The binder covers a mostly helical surface of a bacterial polymerase nucleotidyl transferase domain-containing protein. The patch runs from a pair of phenylalanines through polar and charged side chains, and takes in part of a nearby loop and strand. All structures and binding effects described here are computed, not measured.

Target sequence: MKIPQEKLSQLCQHWHIHKLSLFGSVLRDDFTADSDIDLLVEFELGFTPSFFKLHQIQEELSQLFDGRTIDLVTIKSLNHHIRERVLATAEVCYVAER

Starting antibody Fv: VH: QVQLQESGPGLVKPSETLSLTCTVSGFSDSHYLYHWVRQAPGKGLEWLGVIDVGGNPKYNTPFTSRLTISVDTSKNQFSLKLSSVTAADTAVYYCARNDLAGNMHWGQGTLVTVSS VL: EIVLTQSPDFQSVTPKEKVTITCRASQSVSSRLHWYQQKPDQSPKLLIKHATTLVSGIPSRFSGSGSGTDFTLTINSLEAEDAATYYCQQTQFLPSTFGQGTKLEIK

A model of the two together, with the target as the first chain:
Amino acid sequence: MKIPQEKLSQLCQHWHIHKLSLFGSVLRDDFTADSDIDLLVEFELGFTPSFFKLHQIQEELSQLFDGRTIDLVTIKSLNHHIRERVLATAEVCYVAER
Amino acid sequence: QVQLQESGPGLVKPSETLSLTCTVSGFSDSHYLYHWVRQAPGKGLEWLGVIDVGGNPKYNTPFTSRLTISVDTSKNQFSLKLSSVTAADTAVYYCARNDLAGNMHWGQGTLVTVSS
Amino acid sequence: EIVLTQSPDFQSVTPKEKVTITCRASQSVSSRLHWYQQKPDQSPKLLIKHATTLVSGIPSRFSGSGSGTDFTLTINSLEAEDAATYYCQQTQFLPSTFGQGTKLEIK
Repeated sequence: MKIPQEKLSQLCQHWHIHKLSLFGSVLRDDFTADSDIDLLVEFELGFTPSFFKLHQIQEELSQLFDGRTIDLVTIKSLNHHIRERVLATAEVCYVAER
Repeated sequence: QVQLQESGPGLVKPSETLSLTCTVSGFSDSHYLYHWVRQAPGKGLEWLGVIDVGGNPKYNTPFTSRLTISVDTSKNQFSLKLSSVTAADTAVYYCARNDLAGNMHWGQGTLVTVSS
Repeated sequence: EIVLTQSPDFQSVTPKEKVTITCRASQSVSSRLHWYQQKPDQSPKLLIKHATTLVSGIPSRFSGSGSGTDFTLTINSLEAEDAATYYCQQTQFLPSTFGQGTKLEIK
């Protein structure tokens, strides 16, 4: 799967995203053309989007991932039992420069 | 594909509460948006409000005092209650789901007539 | 609140001709402008999402263009089945709003 990195960076800058990572089935052998894309998002400090804004971000990301459904997950919304494993195995696709 | 179906009384008396339910073929844990839209006979589309599966609604400004949207994930349903109705509330009422890719899927619509 | 103004309100069109319908927003809605088709006694059907993206299953004779405040729906080579009312919708701001509609009839 190709991701247009320039457009991804522009999107993340616009929405004040600090870091965006792939996780879940996209990193495994059971990933299919019908699978959702799981993305772990970290926003810049002080930028907490509403559910409406979060939905808008997911729609924009979907366009970059060939129209696939994006499941955008924050660290605090991760299941406590899997959080450490997800953070250790997630593949970073964007990080803001500091 | 998701299926949505509106249900409820087709006739409501003035000053009473209009109550509708939308049954969805499957609720997802995903953060889809669930909308109510209405259309008065011969008129255009009017957005009423939206809710997520967490039960967080937003309403169109003229309706904030009369409209309640709620969700019951155990029944795969979300609902609309509009209080103190008048003849101006006669319309076809649609429920719809907005997925994470921006697609919108609509129910068939149900006519509600407000009349004595 | 964002007002969407469509032009024209009504158009009678010969089959196989090109049709354009415009939608003007009272302030920028970026690309969050969507086009619907509605036939009598039917629910709205999404044709174009995000100003320019054709929805899966919609005939390629439909296209959308524009961003910001000025948007156009184009039907290239009109078919008889395209007789309907067309609405634009913006989703950049709550409350979401619709244009007043454009009714298309076949000559």

Residues are numbered sequentially along each chain, without an antibody numbering scheme. Binder residues are labelled heavy or light, and all others belong to the target. Each design is made from, and compared with, the best so far, called the working design.

## Design 1: heavy D52N

Against the starting design, heavy D52N likely loses on binding by a wide margin. The aspartate, in CDR-H2, lies against target F51, while the asparagine variant cannot be placed reliably on the target. The two side chains are nearly the same shape, so the carboxylate may matter, although contact with a phenylalanine does not explain why. The aspartate stays.

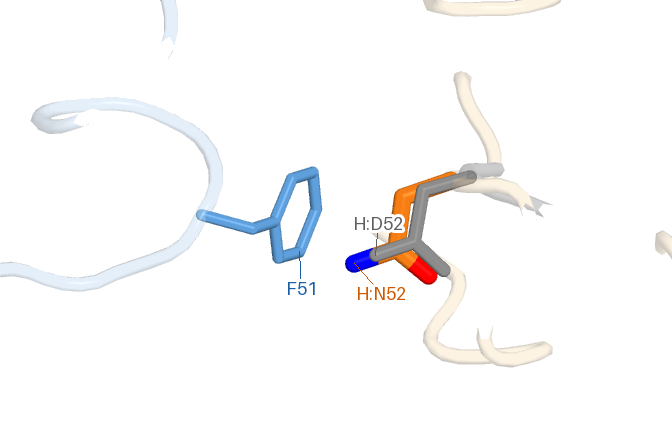
Heavy D52N laid onto the earlier pose, with the old side chain in gray, the new one in orange and target F51 in blue. Each close-up shows one of several predicted models, with close polar atoms joined by dashes; some don't hold up in repeat predictions, and the text doesn't count them.

## Design 2: light S96V

In the light S96V variant, predicted binding is stronger than in the working design. Neither residue at this CDR-L3 position keeps a consistent contact with the target, but heavy L33 now reaches target F52. Valine may act indirectly, firming up the nonpolar surface that receives the ring. This becomes the working design.

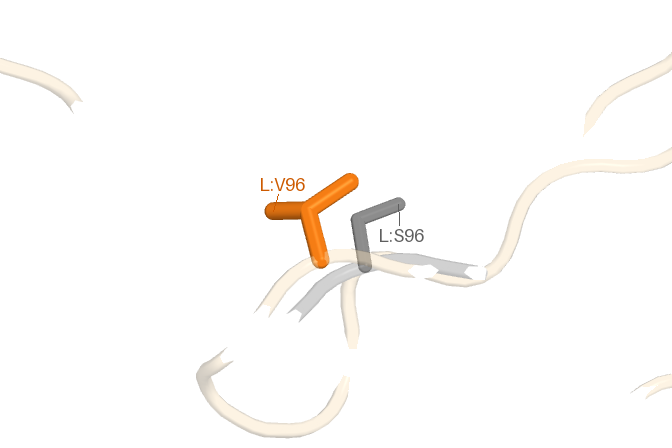
Light S96V, with no target residue near enough to be drawn.

## Design 3: heavy D52E

With heavy D52E introduced, modelled affinity holds about steady. Glutamate rests against target F51 as aspartate does. Set beside the asparagine result, this suggests that the negative charge matters more than the exact length of the side chain. The substitution is not carried forward.

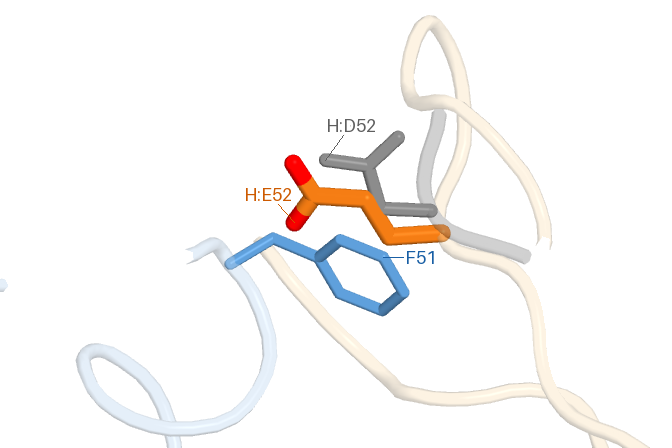
Heavy D52E beside target F51.

## Design 4: heavy H31N/N103G

Introduced into this binder, heavy H31N/N103G is predicted to impair binding severely. In CDR-H1, heavy H31 leans on target Q58; asparagine instead makes backbone hydrogen bonds with H55 and I70. Heavy position 103, in CDR-H3, has no lasting target contact before or after. Elsewhere in that loop, heavy D99 loses its backbone hydrogen bond to H55 and heavy L100 leaves I70. The new bonds may come at the cost of a disturbed CDR-H3, but neither substitution can be singled out. Both are dropped.

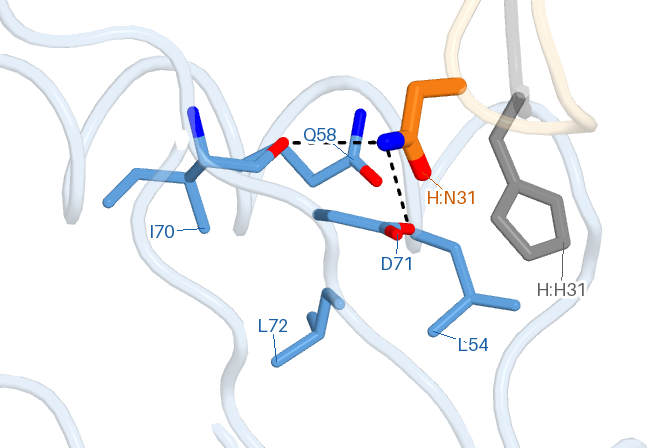
Heavy H31N among target L54, Q58, I70, D71 and L72.

## Design 5: heavy H31D

Heavy H31D likely binds far less well than the working design. The histidine that meets target Q58 is gone, and no dependable binding position emerges. Aspartate may be repelled by nearby target D71, or, like asparagine, may be too small to stand in for the ring. Histidine is retained.

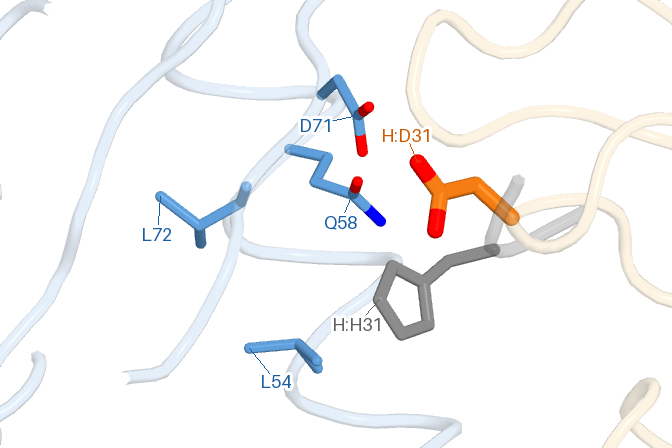
Heavy H31D laid onto the earlier pose, near target L54, Q58, D71 and L72.

## Design 6: light R32N

In the light R32N variant, computed binding is much weaker than in the working design. This CDR-L1 arginine lies along target Q56, hydrogen-bonds to its backbone and forms salt bridges with E59 and E60. The variant's placement is uncertain, plausibly because a short, neutral side chain cannot pair with the glutamates in the same way. Arginine stays.

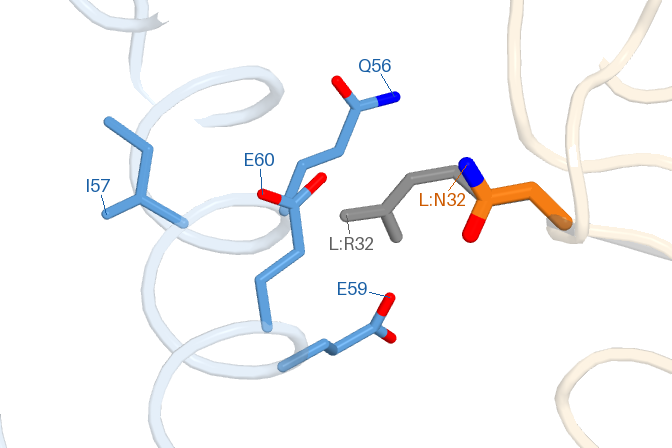
Light R32N laid onto the earlier pose, with target Q56, I57, E59 and E60.

## Design 7: heavy G102R/light H50Y

With heavy G102R/light H50Y, expected affinity falls sharply. Heavy G102, in CDR-H3, only grazes target E59, while light H50, in CDR-L2, sits against E59 and hydrogen-bonds to it and to Q63. The variant yields no trustworthy complex. Arginine might seem suited to a glutamate, but enlarging both neighbours of E59 may crowd it. Their effects cannot be separated, and neither is kept.

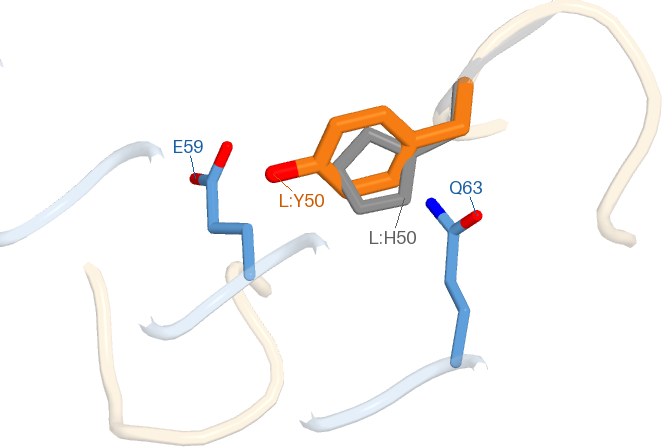
Light H50Y laid onto the earlier pose, facing target E59 and Q63.

## Design 8: heavy L33Y

Heavy L33Y greatly impairs predicted binding. The CDR-H1 leucine nestles among target F51, F52 and H55, and with tyrosine the binder finds no convincing fit. The space between these rings probably suits a compact hydrophobic side chain better than a long, rigid phenol. Leucine remains.

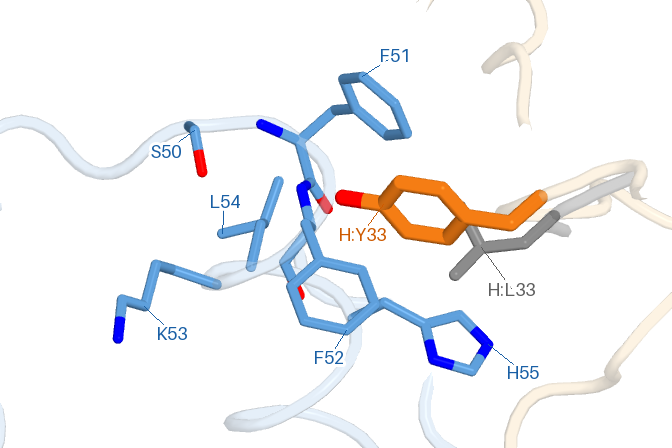
Heavy L33Y laid onto the earlier pose, against target S50 through H55.

## Design 9: heavy D52V

Against the working design, heavy D52V likely loses heavily. Aspartate contacts target F51, whereas the valine complex is too uncertain for contacts to be read. A nonpolar residue looks a natural partner for phenylalanine, yet both neutral replacements fare badly and glutamate is tolerated. The acid may support the loop's shape or the local charge balance, and it is kept.

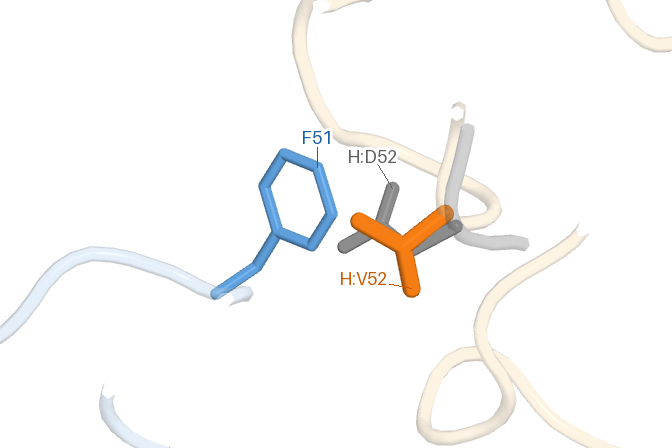
Heavy D52V laid onto the earlier pose, next to target F51.

## Design 10: light R32S

In the light R32S variant, the modelled hold on the target is far weaker. Serine removes the side chain that engages target Q56 and bridges to E59 and E60, and no clear binding position remains. As with asparagine, polarity alone seems unable to replace arginine's reach and charge. The working design is unchanged.

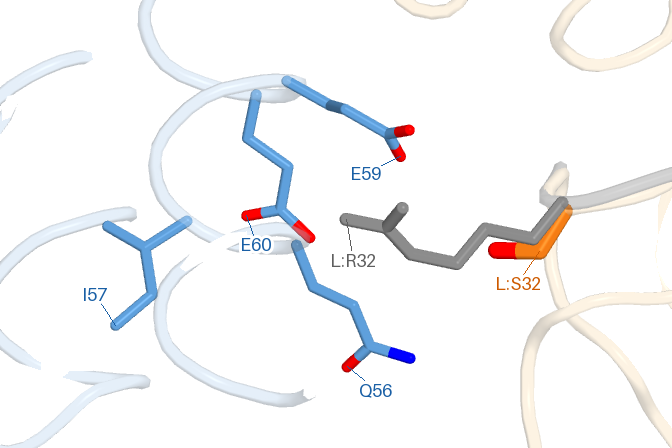
Light R32S laid onto the earlier pose, with target Q56, I57, E59 and E60.

## Design 11: heavy K58A

With heavy K58A introduced, predicted affinity rises. Alanine preserves this CDR-H2 position's contact with target F51. Elsewhere, light V96 now meets F52, while heavy L100 gives up I70. Trimming a long, charged side chain may let the phenylalanine pair settle more comfortably into the binder. This becomes the working design.

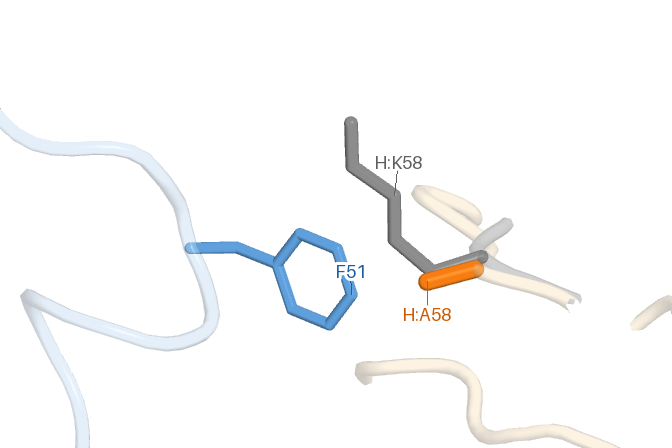
Heavy K58A beside target F51.

## Design 12: heavy P57A/light F93D

Introduced together, heavy P57A/light F93D improves computed binding. Heavy position 57, in CDR-H2, only brushes target F51 as either residue. In CDR-L3, light F93 has a marginal contact with F52, whereas aspartate forms a salt bridge with K53. Light R32 meanwhile loses its hydrogen bond to the Q56 backbone. The new charge pair is a plausible source of the gain, but removing the proline could also contribute, and neither substitution is tested alone. Both are carried forward.

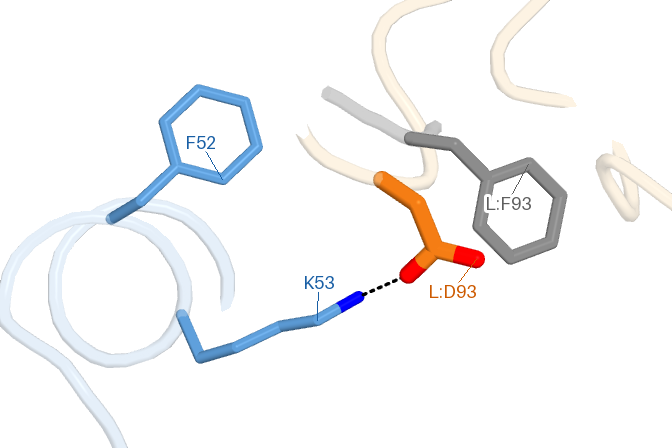
Light F93D with target F52 and K53.

## Design 13: heavy A57F

Heavy A57F likely ties with the working design on binding. Phenylalanine, like alanine, hardly reaches target F51, so the ring apparently adds little buried surface. Alanine stays.

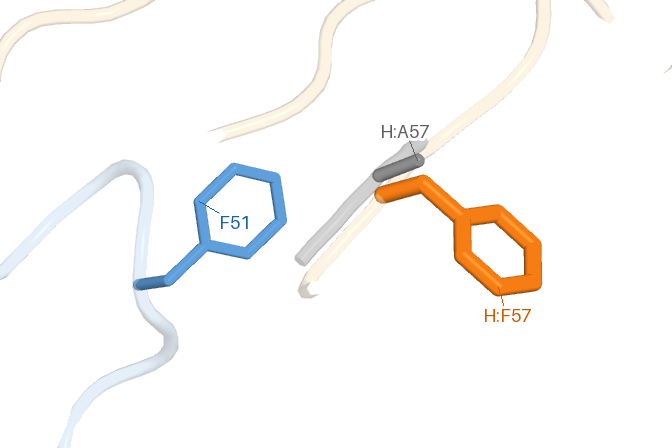
Heavy A57F near target F51.

## Design 14: light T91I

In the light T91I variant, binding is expected to be about as strong as in the working design. This CDR-L3 position hydrogen-bonds to target Q56 through its backbone with either residue, which probably explains why the hydroxyl is dispensable. Threonine is retained.

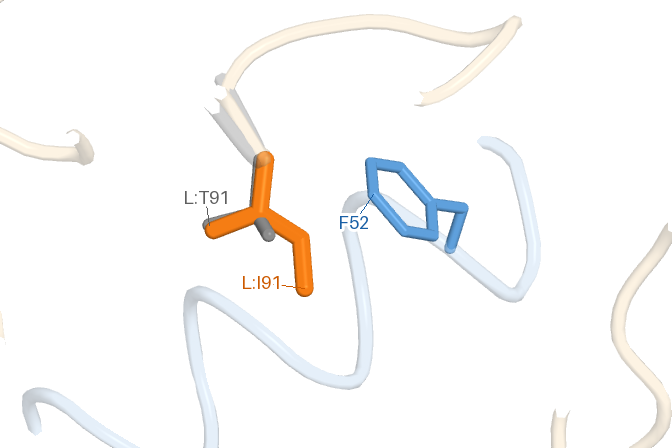
Light T91I near target F52.

## Design 15: heavy V50D/light R32L

With heavy V50D/light R32L, modelled affinity drops steeply. In the working design, heavy V50 of CDR-H2 touches target F51, and light R32 lies along Q56 and pairs with E59 and E60. The variant cannot be positioned with any assurance. It puts a charge at a nonpolar contact and takes the glutamates' partner away, and either change could account for the loss. Neither is kept.

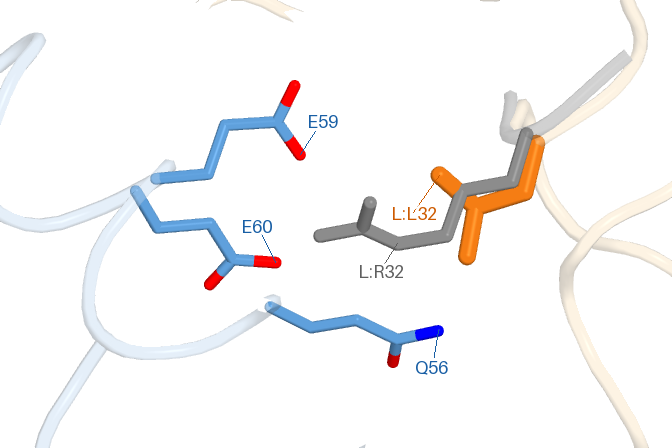
Light R32L laid onto the earlier pose, with target Q56, E59 and E60.

## The resulting design and the target's preferences

The best overall is design 12, which carries heavy P57A/K58A and light F93D/S96V. It is predicted to bind far better than the start, with moderate confidence in the modelled interface.

Final sequence: VH: QVQLQESGPGLVKPSETLSLTCTVSGFSDSHYLYHWVRQAPGKGLEWLGVIDVGGNAAYNTPFTSRLTISVDTSKNQFSLKLSSVTAADTAVYYCARNDLAGNMHWGQGTLVTVSS VL: EIVLTQSPDFQSVTPKEKVTITCRASQSVSSRLHWYQQKPDQSPKLLIKHATTLVSGIPSRFSGSGSGTDFTLTINSLEAEDAATYYCQQTQDLPVTFGQGTKLEIK

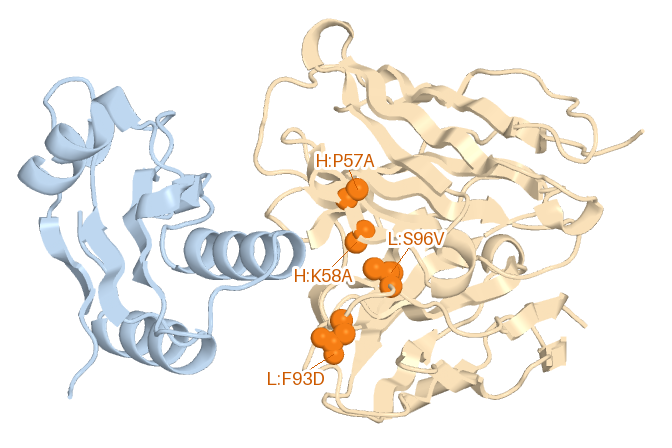
The whole final complex, with the target in pale blue, the binder in pale orange and the side chains that differ from the start as orange spheres.

Around target F51 and F52, the predictions favor small to medium nonpolar side chains: heavy L33, V50 and A58, and light L94 and V96. Heavy N56 and D52 also border F51, and the latter position appears to need an acid, either aspartate or glutamate.

Along the rest of the helix, they favor complementary charges, with light R32 facing E59 and E60 and, less certainly, light D93 facing K53. Light H50 hydrogen-bonds to E59, heavy H31 reaches H55 and D71, and heavy L100 covers H55, Q58 and T69. Backbone hydrogen bonds from heavy D99 and G102 and light T91 and Q92 argue for preserving the shapes of both CDR3 loops. Light position 91 accepts isoleucine and heavy position 57 accepts phenylalanine, without evident gain.

The predictions weigh against neutralizing heavy D52, putting a bulky ring at heavy L33, or replacing light R32 or heavy H31 with short polar residues. On the evidence of paired substitutions only, they also discourage crowding target E59 and placing a charge at heavy V50.